Mutating a nanobody against a bacterial DUF1653 protein

The starting design was a nanobody modelled with all three of its binding loops against a bacterial DUF1653 domain-containing protein. The structures and binding effects described here came from computation, not experiment.

Target sequence: MDRDLRPGDIVRNFKRETVHPDSDLYLYQIIAFATHSETNEKLVIYQALYRPFGVWARPYDMFMSEVDREKYPEISQRYRFEKIEN

Starting nanobody: QVQLVESGGALVQPGGSLRLSCAASGFTSSIVDMRWYRQAPGKEREWVAAIMLPPGIPTYEDSVKGRFTISRDDARNTVYLQMNSLKPEDTAVYYCAAKAIVFSSSSRRPRVKEHWGQGTQVTVSS

This is the structural model for those sequences.
Amino acid sequence: MDRDLRPGDIVRNFKRETVHPDSDLYLYQIIAFATHSETNEKLVIYQALYRPFGVWARPYDMFMSEVDREKYPEISQRYRFEKIEN
Amino acid sequence: QVQLVESGGALVQPGGSLRLSCAASGFTSSIVDMRWYRQAPGKEREWVAAIMLPPGIPTYEDSVKGRFTISRDDARNTVYLQMNSLKPEDTAVYYCAAKAIVFSSSSRRPRVKEHWGQGTQVTVSS
């Protein structure tokens, strides 16, 4: 699958499978990629599209990683965040 | 259904200013961002500016930074592009666009739909 996520892309977190499909929960827009000023770690900056519209940062590698199947065996989504397609 | 109507395009002299408006009608709760694009004669359409909704984070193409400002008026469901220090190379048809999330009544994954206005002409000439 294409893992070329970019600023402006709208993504769904895998936990969206646990809520009603008409809900706006667990939907986000990628704002930017950033570098942590102290650790030099690459971060994804993203914003929730549900109230209260929080802005979050997550390590790039964690953001791009696959769902932990041991912890979440019933989740069908492969990646923790996947782009919502047109 | 979201509908976008641009206005405010005009003929102005170099160094002048214009404010473009993009009025959204329909169901605005599904809109996640609004953007301005422009297309000069014989050129491809290019992105100019975007504003995320909410809380309204603006972004700009490098050539317009410091000259253009995108803003919004939630009460009027309207997005503005304030264009200052206009140059002849800013001459173009300016388009408003919006991304909206479409939810399905089935258990299918939501989709993104893009909406576009018809454009407004900006001409910067002596």

Numbering runs sequentially along each chain, without an antibody scheme. In the nanobody's first loop, CDR1, Val32 rested against the target's Ile10 and Leu49. CDR2 lay across target Gln29, Ile31, Gln47 and Phe53, while the long CDR3 reached Arg16, the loop around Asp24 and the tail around Glu85. Each candidate below mutated the best nanobody so far, called the baseline.

The first candidate changed methionine 52 to glutamine, proline 54 to phenylalanine and lysine 99 to glutamine. Met52 had touched target Gln29 and Ile31, Pro54 had contacted Gln47 and Phe53, and Lys99 had hydrogen-bonded to the backbone of Gly8. The combination ranked lower. It yielded no reliable pose, and no single mutation could be blamed.

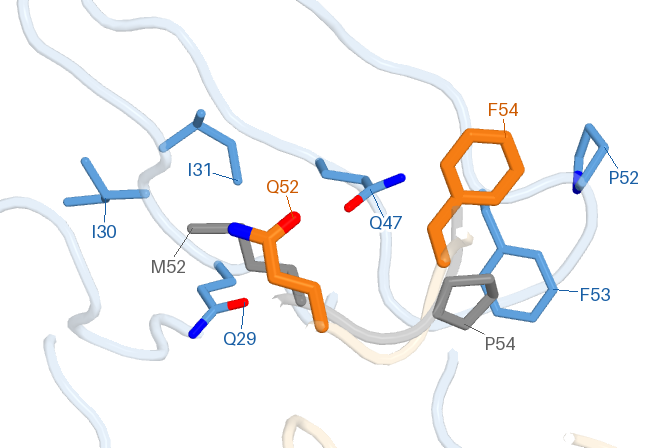
Methionine 52 to glutamine and proline 54 to phenylalanine near target Gln29, Ile31, Gln47 and Phe53, with old side chains gray, new ones orange and target residues blue. The close-ups each come from a single predicted structure, whose polar contacts are dashed; the description keeps to bonds found in a majority of the models.

Next came isoleucine 101 to valine, proline 110 to valine and valine 112 to phenylalanine, all in CDR3. Ile101 had leaned on target Ile10, Pro110 on Arg16, and Val112 on Ile10 and Ile84. This was predicted to be damaging. Reshaping those side chains may have spoiled their fit, but the pose was too uncertain to tell.

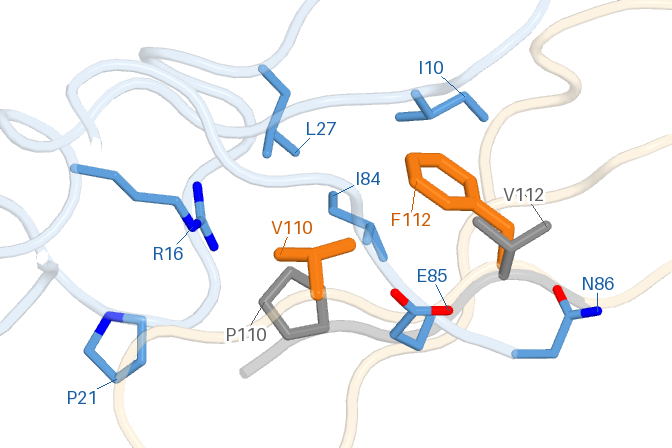
Valine 112 to phenylalanine and proline 110 to valine, laid onto the earlier pose beside target Ile10, Arg16 and Ile84.

Another candidate combined isoleucine 57 to leucine, arginine 109 to alanine and arginine 111 to lysine. Ile57 had grazed target Gln47, and Arg111 the tail. Arg109 had formed a salt bridge with target Glu82 while lying against the similarly charged Arg12. The ranking hardly moved, and the baseline stayed. Ala109 only brushed Arg12, so relief from repulsion may have offset the lost salt bridge.

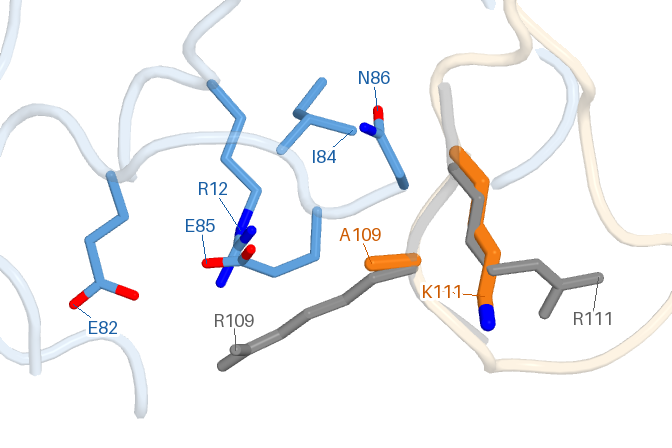
Arginine 111 to lysine and arginine 109 to alanine, with target Arg12, Glu82 and Ile84 through Asn86.

Proline 55 to serine altered a CDR2 residue that had scarcely reached target Gln47. It ranked far higher and became the baseline. The backbone of Ser55 now hydrogen-bonded to Gln47, taking over from Pro54. Nanobody Val32 gained a backbone bond to target Gln29 and Met52 reached Pro7, while Asp33 and Lys99 lost their hydrogen bonds. Serine has a backbone NH and a flexibility that proline lacks, which may have let the loop settle more comfortably against the target's strands.

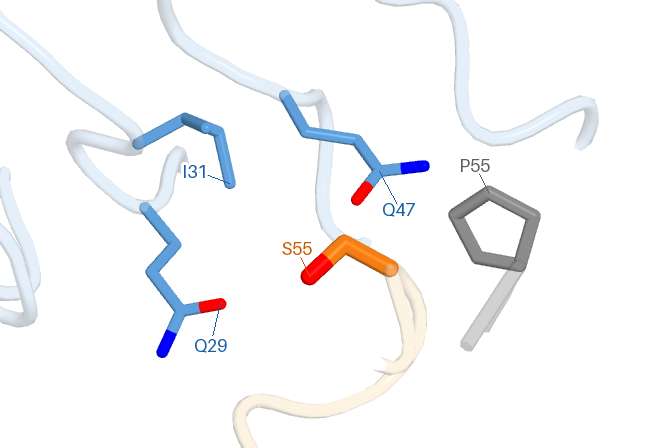
Proline 55 to serine beside target Gln29, Ile31 and Gln47.

With Ser55 in place, arginine 111 to threonine shortened a CDR3 side chain that now rested on target Asn86. The mutation was predicted to be tolerated, with no real gain, and was not kept. Thr111 merely skimmed the tail, suggesting that the arginine's contact contributed little.

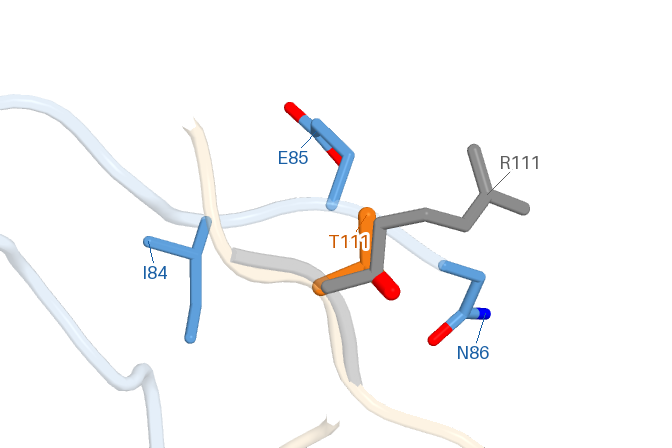
Arginine 111 to threonine beside target Ile84, Glu85 and Asn86.

Aspartate 33 to glutamate lengthened a CDR1 residue that no longer had a stable partner on the target. This candidate ranked level with the baseline and was set aside. Glu33 carried the same charge and found no partner either, while nanobody Met52 lost touch with target Ile31.

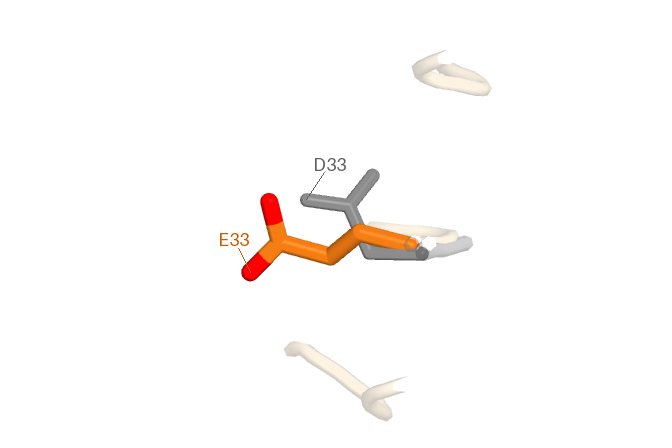
Aspartate 33 to glutamate, with no target residue close enough to draw.

Methionine 52 to leucine replaced the CDR2 side chain lying against target Pro7, Gln29 and Ile31. It was predicted to be severely damaging. Leucine is also hydrophobic, though branched and less flexible, but without a dependable pose there were no contacts to explain the drop.

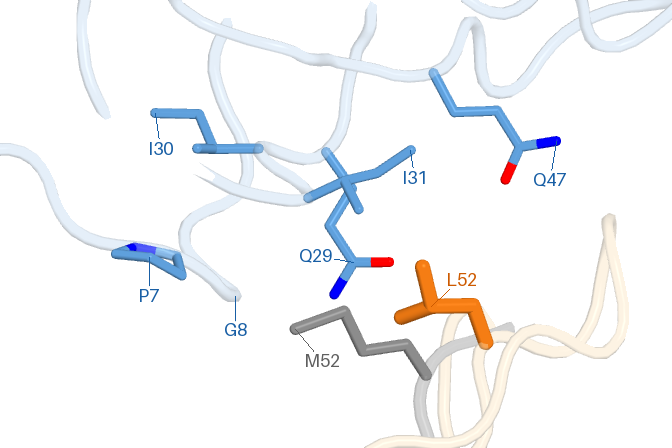
Methionine 52 to leucine among target Pro7, Gly8, Gln29 and Ile31.

The next candidate changed serine 30 to phenylalanine, arginine 109 to aspartate and valine 112 to serine. Ser30 had lightly touched target Leu49, Arg109 had lain against Arg12, and Val112 against Ile10 and Ile84. The trio ranked far lower. Its new contacts looked attractive: Phe30 met target Leu49 and Phe53, and Asp109 formed salt bridges with Arg12 and Arg16. However, Ser112 lost valine's hydrophobic packing and Val32 lost its bond to target Gln29, which together may have outweighed the gains.

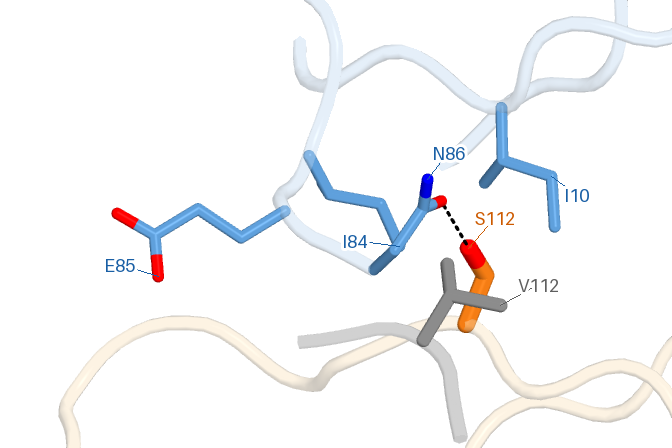
Valine 112 to serine with target Ile10, Ile84, Glu85 and Asn86.

Serine 55 to alanine removed the hydroxyl from the residue whose backbone bonded to target Gln47. The candidate ranked lower. Ala55 kept that bond, and the only lost contact lay elsewhere, between nanobody Arg111 and target Asn86. Serine apparently offered something beyond its backbone, although the contacts did not reveal what.

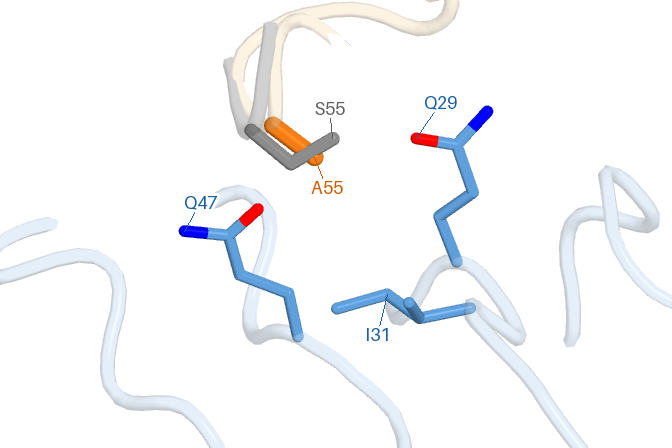
Serine 55 to alanine near target Gln29, Ile31 and Gln47.

Serine 55 to glutamine was then tried with arginine 109 to tryptophan and arginine 111 to serine. The old residues had contacted target Gln47, Arg12 and Asn86, respectively. Together the mutations were predicted to be very damaging. Trp109 lay against target Arg12 and Glu17, and Ser111 hardly met the tail. Gln55 bonded to the backbone of target Phe53 but gave up its own backbone bond to Gln47, and Val32 lost its bond to Gln29. The longer glutamine may have displaced CDR2, though its effect was not isolated.

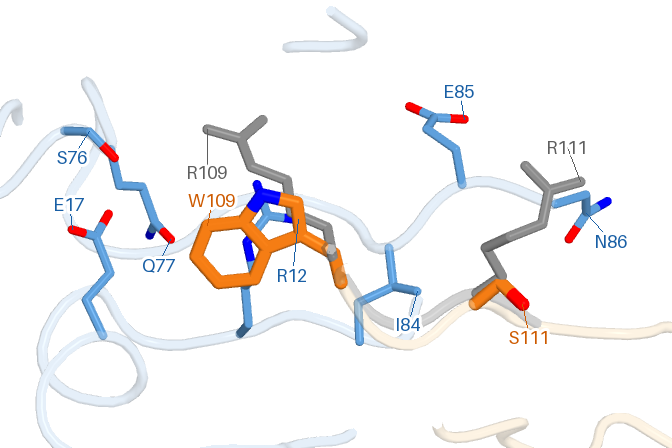
Arginine 109 to tryptophan and arginine 111 to serine, with target Arg12, Glu17, Ile84 and Glu85.

Valine 112 to serine was also tested alone. The valine had touched target Ile10 and Ile84 while pairing backbone to backbone with Glu85. The mutation ranked lower than the baseline. Ser112 retained the pairing and the Ile84 contact and added a hydrogen bond to Asn86, but no longer reached Ile10. A polar bond was probably poor compensation for leaving that hydrophobic side chain less covered.

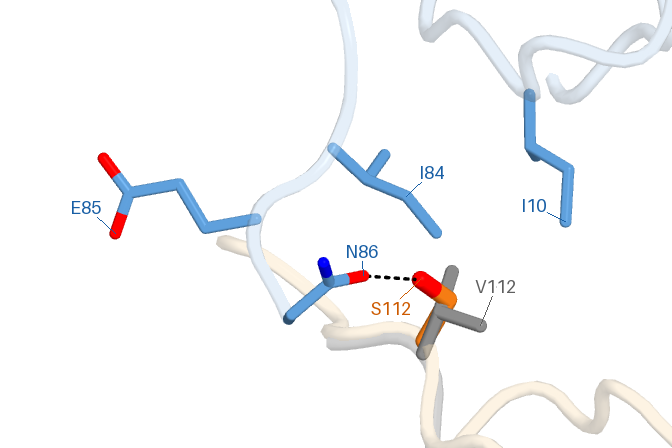
Valine 112 to serine beside target Ile10 and Ile84 through Asn86.

Three earlier mutations then appeared together: aspartate 33 to glutamate, methionine 52 to leucine and arginine 111 to threonine. Asp33 had lacked a steady partner, Met52 had touched target Pro7, Gln29 and Ile31, and Arg111 had touched Asn86. The combination was predicted to be advantageous, and all three entered the baseline. Leu52 sat against target Gly8 and Gln29, while Glu33 remained unpartnered and Thr111 grazed the tail. Separately, two had been neutral and leucine had ranked far lower, so their effects evidently depended on one another. The contacts did not explain how.

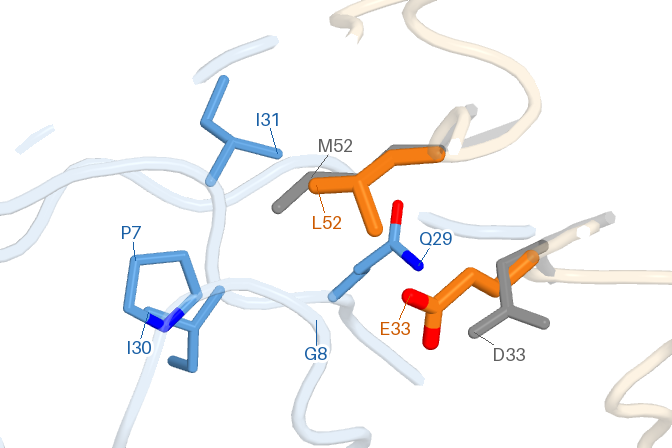
Methionine 52 to leucine and aspartate 33 to glutamate, with target Pro7, Gly8, Gln29 and Ile31.

Leucine 52 to proline changed the residue now resting on target Gly8 and Gln29. This ranked far lower and could not be placed on the target with confidence. Proline restricts the backbone and has little reach, so it may have both distorted CDR2 and removed packing.

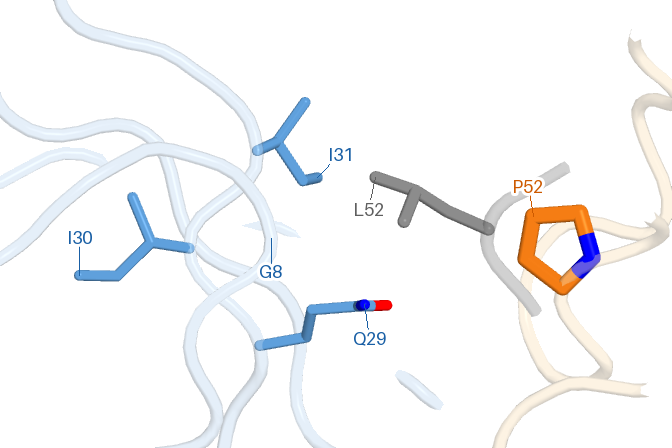
Leucine 52 to proline near target Gly8, Gln29 and Ile31.

Threonine 111 to arginine restored the original residue where threonine had made only glancing contact with target Ile84 and Glu85. The ranking was essentially unchanged, so threonine stayed. Arg111 lay against target Asn86 and hydrogen-bonded to its backbone, again suggesting that extra contact here mattered little.

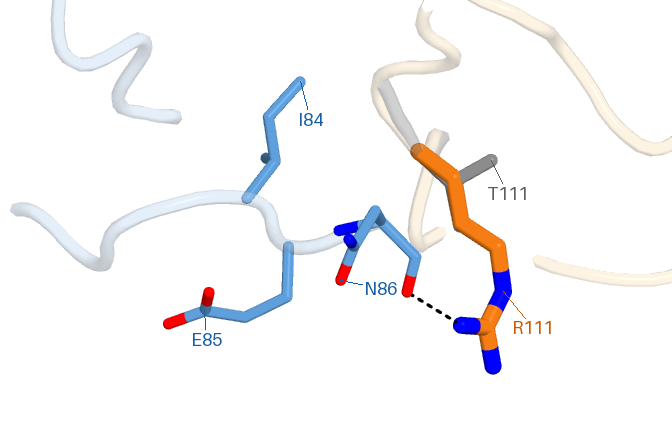
Threonine 111 to arginine beside target Ile84, Glu85 and Asn86.

Arginine 108 to glycine removed a CDR3 side chain that had rested on target Glu17 and bonded to its backbone. The loss was predicted to be tolerated but was not carried forward. Gly108 only brushed target Arg16 and Pro21. Perhaps the arginine's contacts had barely repaid the cost of holding a long, flexible side chain still.

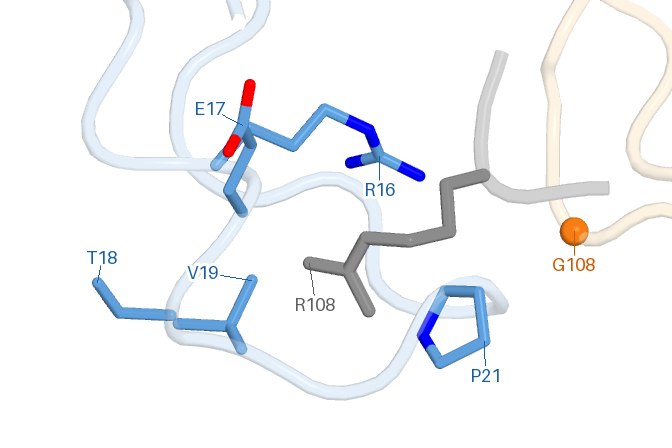
Arginine 108 to glycine with target Arg16, Glu17, Val19 and Pro21.

Phenylalanine 103 to glycine removed a CDR3 ring that had lain across target Asp22, Ser23, Asp24 and Leu27. It ranked higher and became the baseline. Gly103 itself made little contact, but nanobody Ser30 gained a hydrogen bond to target Asp24, Ser104 gained a backbone bond to Arg16, and Leu52 reached Ile31. The ring may have suited this largely polar, acidic patch poorly, or glycine's flexibility may have helped its neighbours approach.

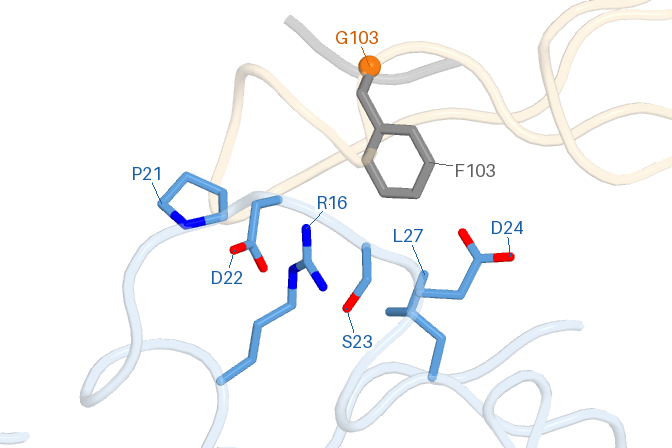
Phenylalanine 103 to glycine beside target Arg16, Asp22, Ser23, Asp24 and Leu27.

That candidate was the best overall, ranking far higher than the start with a confidently predicted interface. It carried aspartate 33 to glutamate, methionine 52 to leucine, proline 55 to serine, phenylalanine 103 to glycine and arginine 111 to threonine.

Final nanobody: QVQLVESGGALVQPGGSLRLSCAASGFTSSIVEMRWYRQAPGKEREWVAAILLPSGIPTYEDSVKGRFTISRDDARNTVYLQMNSLKPEDTAVYYCAAKAIVGSSSSRRPTVKEHWGQGTQVTVSS

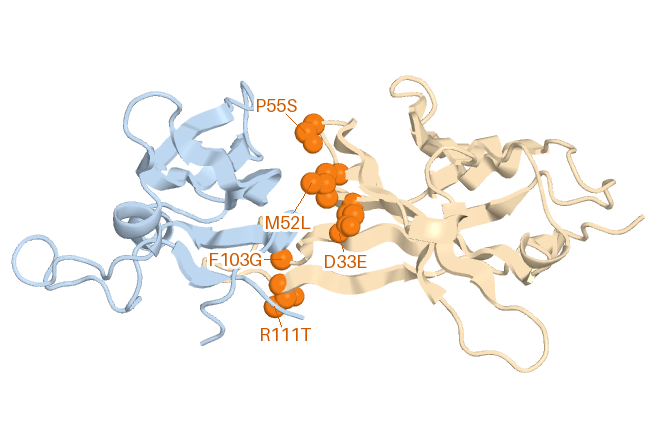
The whole final complex, with the target pale blue, the nanobody pale orange and side chains that differ from the start as orange spheres.

The predictions favored a binder that combined hydrophobic packing with backbone hydrogen bonds. Nanobody Val32 covered target Ile10 and Leu49 while bonding to Gln29, and Val112 covered Ile10 and Ile84 while pairing with Glu85. Opposite target Gln47, position 55 did best with serine, ahead of proline or alanine. Position 52 suited a sizeable hydrophobic side chain near target Gln29 and Ile31, although leucine was favored only in combination, with Glu33 present whenever it fared well.

In CDR3, the predictions preferred glycine to an aromatic ring at 103, with the backbones of Ser104, Ser107 and Arg108 bonding to target Arg16, and Ile101 and Pro110 covering Leu27. The side chains at 108 and 111 were more forgiving. The models argued against proline at 52 or 55, against trading the nonpolar Val112 for serine, and against assuming that added salt bridges or aromatic contacts would make up for disturbing the existing fit.